Client: Which surface of the target does this minibinder cover? The target is a bacterial Rieske (2Fe-2S) protein.

Target sequence: MKIKICRQQDLAEGSVRTAKVLARTIAVIRIDGELYGLEADCKHMKASIARGKIEGHTITCPAHGWQYDIRTGACLNEPWAQLKTFPVVVEDGQVCVEVSV

Starting design, 86 residues: GLSALDVEIPVKGEPPLHNVVVYYEDATAEELAEILVDEIEKNLGEKLSEEQKEKILDAARKILEEGKDEVTVQLSDDLTVTIRRQ

Here is the predicted structure of the unmutated complex.
């Protein structure tokens, strides 16, 4: 299914929006004009990465400092830790994330 | 099916937080309120009081039972949450 997040003009560079989709939370992030969708719950302690510091394409979970590549969801600290990624598209000026249910 | 709400949480000195909450269309007001409480607590980083949770339940009833498209909930003197049908 396709979830409307916000208007394209409302998603600032380097900003994060979230969607709670049933049991999961998804972060939608804009970096260098590109849109990324990834699981928002950190693999360490399930804290949200949505308020994490963004430097380049790296987001740092605020709880214990685990770092993730926004483009791939890969954890830089633990190679086995992987955030699921979700396609993000723009339709009729709306940023949408595609979620399989 | 599924439906979506936009939850706007103002943050002092920052732009408001905008979060989308997806729920089952046949959810009860109690079920929707629980989802909303969890999302608000996660974004604030703090737990809501039982009185604040009651206000969110009342908002869920207005949305599901009264068919309102937008509800504003004053959770404290400094905290107002707006819930809008997407």
């Amino acid at each position: 299914m396709k979830i409307k997040i916000c208007r394209q003009q409302d998603l600032a560079e380097g900003s994060v929006r979230t969607a709670k989709v049933l049991a999961r939370t998804i972060a939608v992030i804009r970096i260098d004009g590109e849109l990324y969708g990834l699981e928002a719950d950190c693999k360490h302690m399930k804290a949200s990465i949505a308020r994490g510091k963004i430097e380049g394409h790296t987001i740092t979970c605020p709880a214990h400092g685990w770092q993730y590549d926004i483009r791939t969801g890969a954890c830089l600290n633990e190679p086995w830790a992987q955030l699921k990624t979700f396609p993000v598209v723009v339709e009729d000026g709306q940023v949408c994330v595609e979620v399989s249910v | 099916g599924l439906s979506a709400l936009d939850v706007e949480i103002p943050v002092k000195g920052e732009p408001p937080l905008h979060n989308v909450v997806v729920y089952y269309e046949d959810a009860t007001a109690e079920e929707l309120a629980e989802i909303l409480v969890d999302e608000i607590e996660k974004n604030l980083g703090e737990k809501l009081s039982e009185e604040q949770k009651e206000k969110i339940l009342d908002a869920a009833r207005k949305i599901l039972e009264e068919g309102k498209d937008e509800v504003t909930v004053q959770l404290s003197d400094d905290l107002t949450v707006t819930i809008r049908r997407q």

Consultant: It covers an exposed strand edge and the side chains around it. The binder's second strand pairs with that edge, with V20 and V22 making backbone hydrogen bonds in the stretch from target T18 to K20. The binder's first helix lies alongside, where K42 forms a salt bridge with target D41. All structures and binding changes here are computed, not measured.

Client: As a first step, which way does L17M+V22F move binding?

Consultant: Downward: predicted binding deteriorates. Binder L17 has no steady contact, while V22 rests against target I3 and V21. The variant cannot be placed with confidence. Phenylalanine may be too bulky for the valine's site, but the mutations are not tested apart. The start remains the working design.

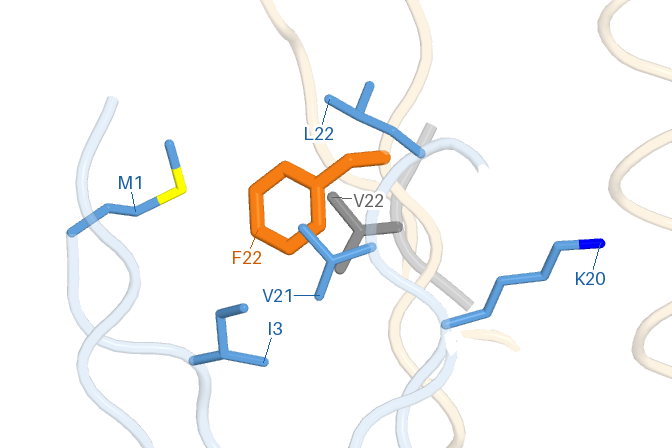
Binder V22F with target M1, I3, K20, V21 and L22, showing the old side chain in gray, the new one in orange and target residues in blue. Each close-up shows one of several predicted models, with close polar atoms joined by dashes; the text goes by what most predictions agree on, which may be fewer bonds.

Client: Would N19L+A27V be a gain or a loss?

Consultant: A large predicted gain, and both mutations are kept. On the pairing strand, binder N19 hydrogen bonds to target T18, which leucine only grazes. Binder position 27, in a loop, has no lasting contact either way. Elsewhere, target L22 gains packing from binder L2 and a backbone hydrogen bond with binder V22. The strand may be seated better, though neither mutation can take the credit alone.

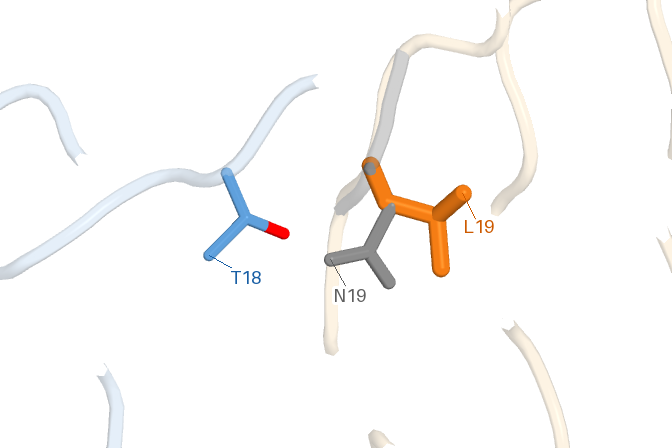
Binder N19L with target T18.

Client: Does H18F improve affinity?

Consultant: Yes, predicted affinity improves, and F18 joins the working design. Both rings lie against target R17 from the pairing strand. Phenylalanine's larger, less polar face plausibly suits arginine's flat, charged end better.

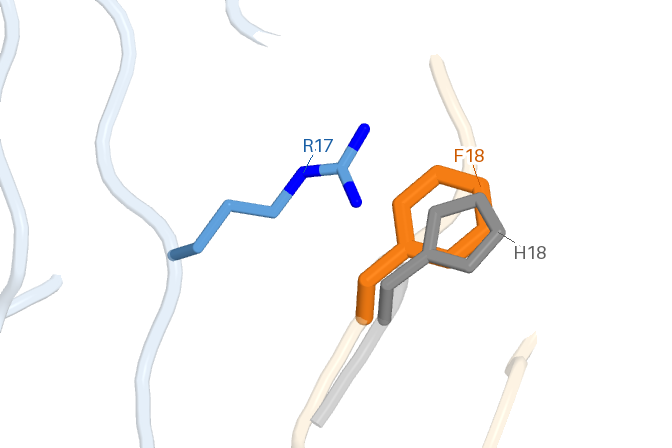
Binder H18F with target R17.

Client: Is the interaction likely to be reinforced by F18H+K47E?

Consultant: No, it is predicted to be undermined, so neither is kept. Histidine still meets target R17 and even adds a backbone hydrogen bond with target T18, while binder loop position 47 has no steady contact with either charge. Given the previous step, losing phenylalanine is the likely cause.

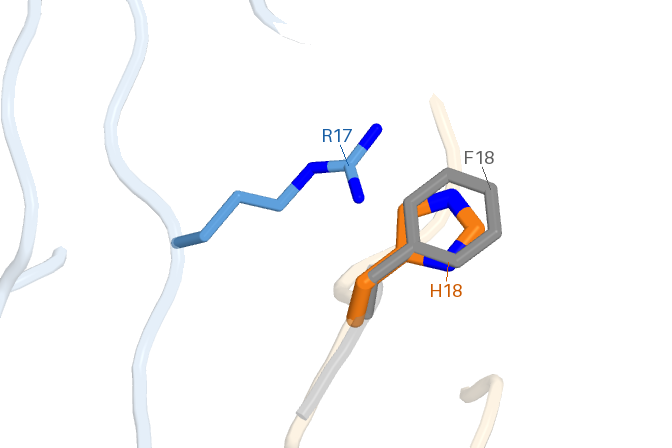
Binder F18H with target R17.

Client: In which direction does L2A take binding?

Consultant: Downward in the model, so L2 stays. From the binder's first strand, leucine covers target M1 and L22, whereas alanine hardly reaches M1. Binder Y24 picks up contact with target M1, but binder V22 loses its backbone bond to target L22. The longer side chain appears to hold down this end of the pairing.

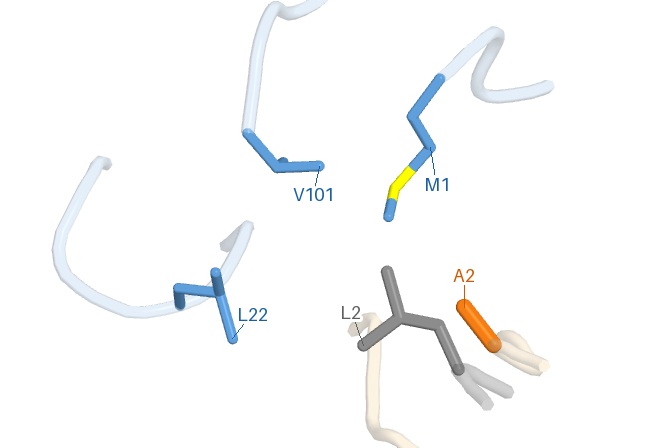
Binder L2A with target M1, L22 and V101.

Client: Is V20I a gain or a loss?

Consultant: A predicted loss, so valine is retained. Both residues sit against target I5 and A19 and bond through the backbone to target T18 and K20. The contacts do not explain the drop, though there may be little room for an extra carbon mid-strand.

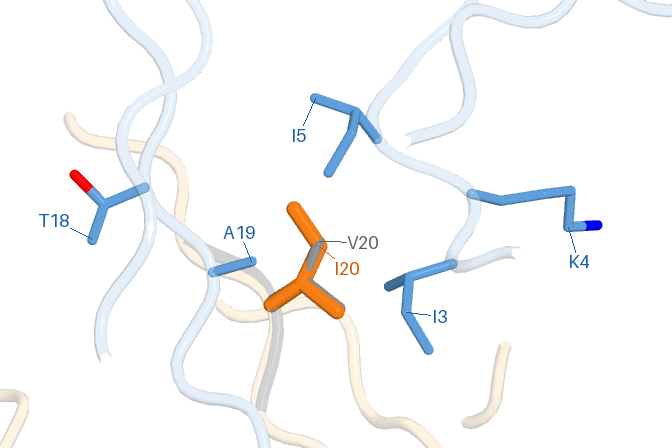
Binder V20I with target I3, K4, I5, T18 and A19.

Client: Can you tell me whether L17V improves affinity?

Consultant: No, computed affinity is steady. Binder L17, early in the pairing strand, only brushes target R51, and valine makes no consistent contact, so there seems little to lose. The working design keeps L17.

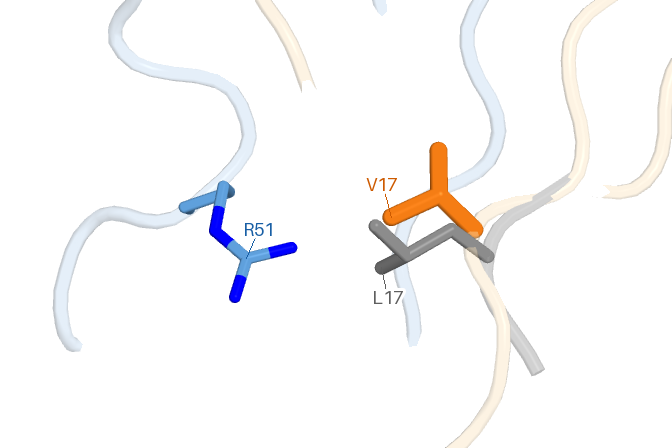
Binder L17V with target R51.

Client: Is V21E likely to strengthen the interaction?

Consultant: No, it is predicted to weaken it greatly, and V21 stays. Binder V21 has only a glancing contact with target K20. Glutamate might seem a natural partner for that lysine, yet the variant has no reliable pose. It favors strands less than valine does, and may unsettle the pairing between its two anchored neighbors.

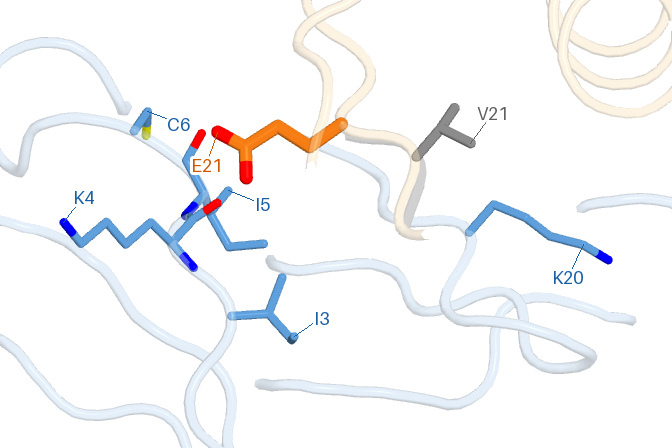
Binder V21E, laid onto the working design's pose, with target I3, K4, I5, C6 and K20.

Client: Which way does binding go with F18K?

Consultant: Sharply downward in the prediction, so F18 remains. The ring's packing against target R17 dwindles to a faint touch. Lysine offers no flat face and brings a positive charge toward another, and both probably count against it.

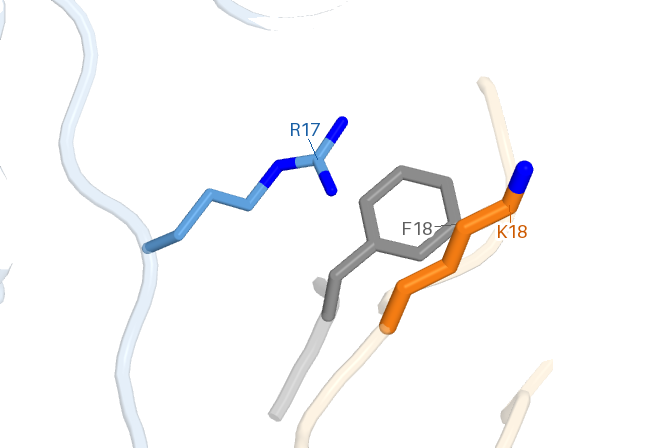
Binder F18K with target R17.

Client: Would binding gain or lose from N43L?

Consultant: It is predicted to gain, and L43 is carried forward. In the binder's first helix, asparagine just skims target T18 and R51. With leucine, the backbone at this position hydrogen bonds to target R51. Binder F18 also gains a backbone bond with target T18, although binder K42 loses its packing on target S48. Leucine's side chain cannot hydrogen bond, so it presumably helps by changing how the helix and strand settle.

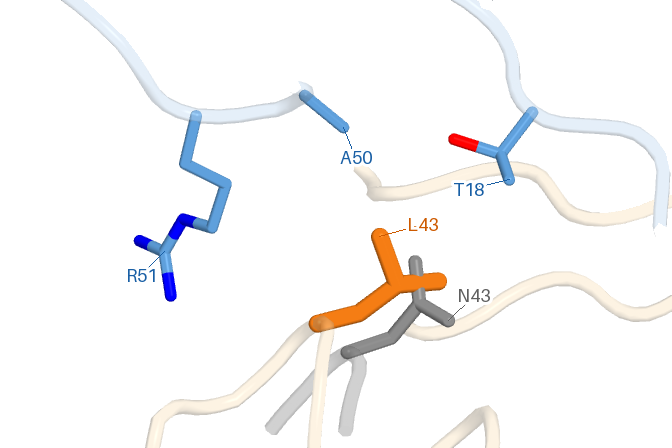
Binder N43L with target T18, A50 and R51.

Client: Does L43R raise affinity?

Consultant: No, modelled affinity drops steeply, and leucine stays. The backbone bond to target R51 survives, but that arginine loses its salt bridge with binder E14 and its packing with binder L17. Binder F18 also loses its backbone bond to target T18. New contacts from binder L2 and Q86 to target V101 and K4, respectively, do not compensate. Repulsion between the arginines is a reasonable inference.

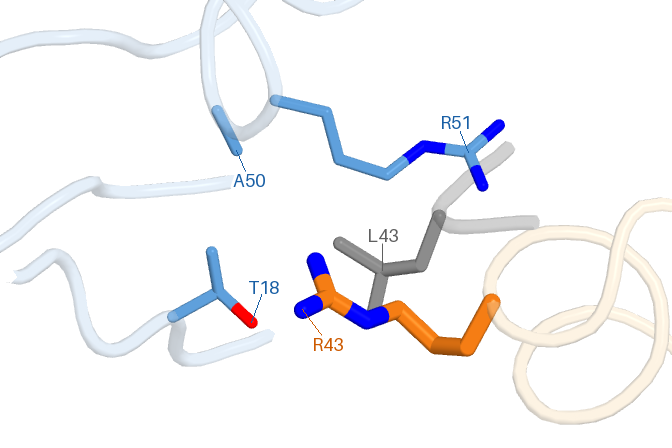
Binder L43R with target T18, A50 and R51.

Client: Is the interaction likely to be reinforced by L44Q?

Consultant: No, it is expected to stay about as it is. Either side chain at this helix position only grazes target R51. Binder L43 gains packing with target T18, and binder Q86 with target K4, without a clear benefit. The working design keeps L44.

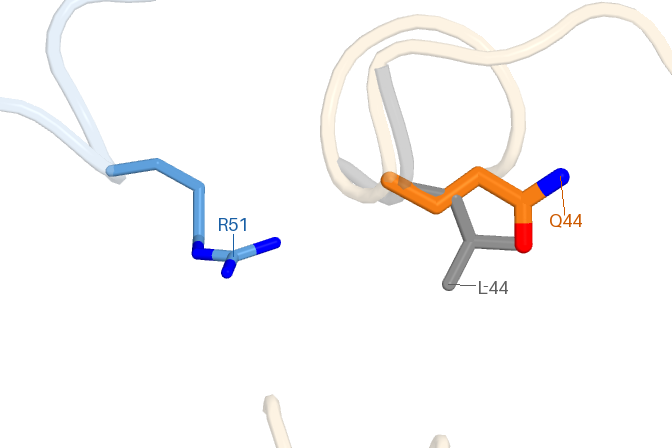
Binder L44Q with target R51.

Client: What is the direction of any change with L19Q+L43D?

Consultant: Far downward for predicted binding, so both are dropped. In the working design, L19 rests on target T18 and the backbone of L43 bonds to target R51. The variant has no trustworthy placement. Making both leucines polar may remove useful nonpolar surface, but their shares cannot be separated.

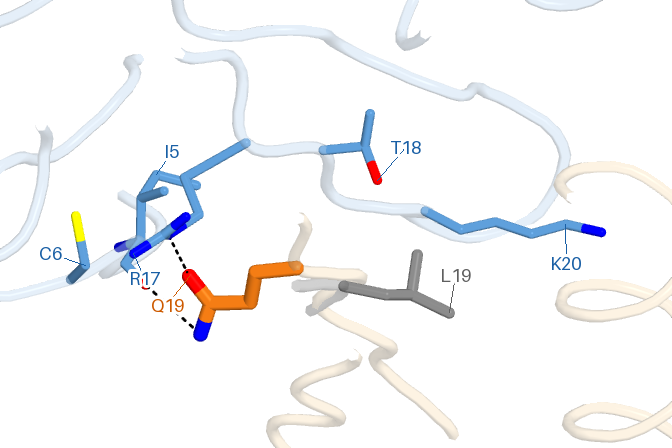
Binder L19Q with target I5, C6, R17, T18 and K20.

Client: Would F18V be a gain or a loss?

Consultant: A large predicted loss, so F18 is retained. Valine still contacts target R17, but the backbone bond to target T18 goes, as do the contacts of binder E14 and L17 with target R51. Being nonpolar is apparently not enough. With histidine costing less than lysine or valine, a flat ring seems to be what matters.

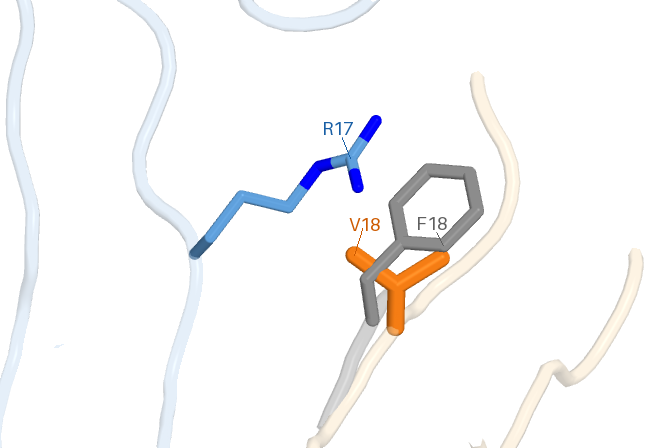
Binder F18V with target R17.

Client: Does affinity improve with L19Y+L44F?

Consultant: No, predicted affinity falls a long way, and both leucines stay. Tyrosine keeps the contact with target T18, and phenylalanine meets target R51 more fully than leucine does, but binder F18 loses its backbone bond to target T18. One or both bulky rings may nudge the strand out of position.

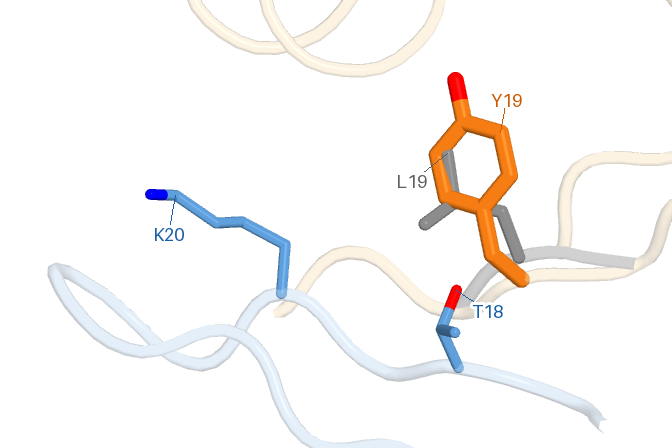
Binder L19Y with target T18 and K20.

Client: Is V22H+K42Y likely to reinforce the interaction?

Consultant: No, it is predicted to undermine it severely, so neither is adopted. Histidine keeps the contact with target I3 and the backbone bond to target K20, but loses target V21 and the backbone bond to target L22. Tyrosine trades the salt bridge with target D41 for a hydrogen bond and spreads over target T25, K46, A47 and S48. Binder L2 comes off target L22, and the backbone bond to target R51 passes from binder L43 to L44. Frayed strand pairing may outweigh the added packing, though either mutation could be responsible.

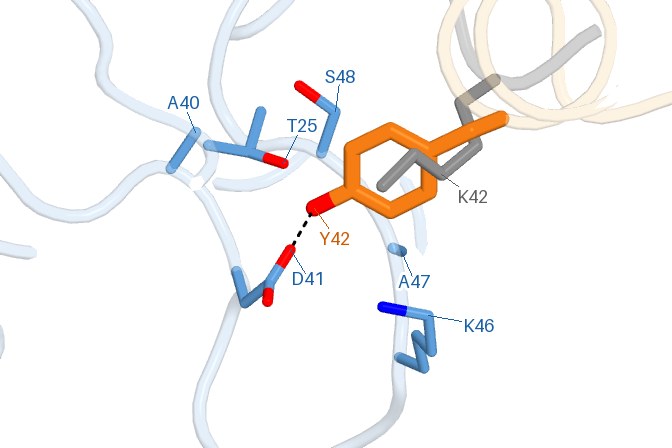
Binder K42Y with target T25, A40, D41, K46, A47 and S48.

Client: Which design is best overall?

Consultant: The one carrying H18F+N19L+A27V+N43L. It is predicted to bind far better than the start, with a confidently modelled interface.

Final sequence: GLSALDVEIPVKGEPPLFLVVVYYEDVTAEELAEILVDEIEKLLGEKLSEEQKEKILDAARKILEEGKDEVTVQLSDDLTVTIRRQ

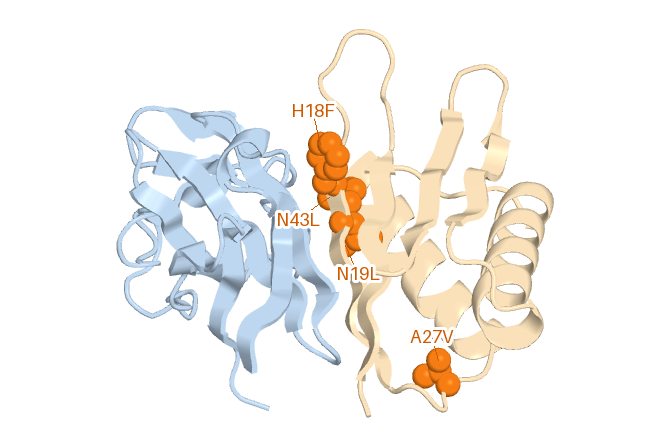
The whole final complex, with the target in pale blue, the binder in pale orange and side chains that differ from the start as orange spheres.

Client: What does this target want from a binder?

Consultant: The predictions favor a strand paired with target T18 through L22, carrying compact nonpolar side chains: binder V20 against target I5 and A19, binder V22 against target I3 and V21, and a valine between them. They favor phenylalanine at binder 18 against target R17, leucine at binder 2 over target M1 and L22, and leucine at binder 43 near target R51. Leucine at binder 19 belongs to the favored set, though its benefit is not separated from that of V27. Around this core, binder E14, E39 and K42 form salt bridges with target R51, K20 and D41, respectively. Binder positions 17 and 44 tolerate valine and glutamine, respectively.

The predictions disfavor positive charges at binder 18 and 43 beside the target's arginines, valine at 18, glutamate at 21, alanine at 2 and even isoleucine at 20. Rings at binder 19 and 22 are suspect too, though they appear only in paired mutations. Above all, the predictions favor keeping the backbone pairing intact over adding side-chain contact at its expense.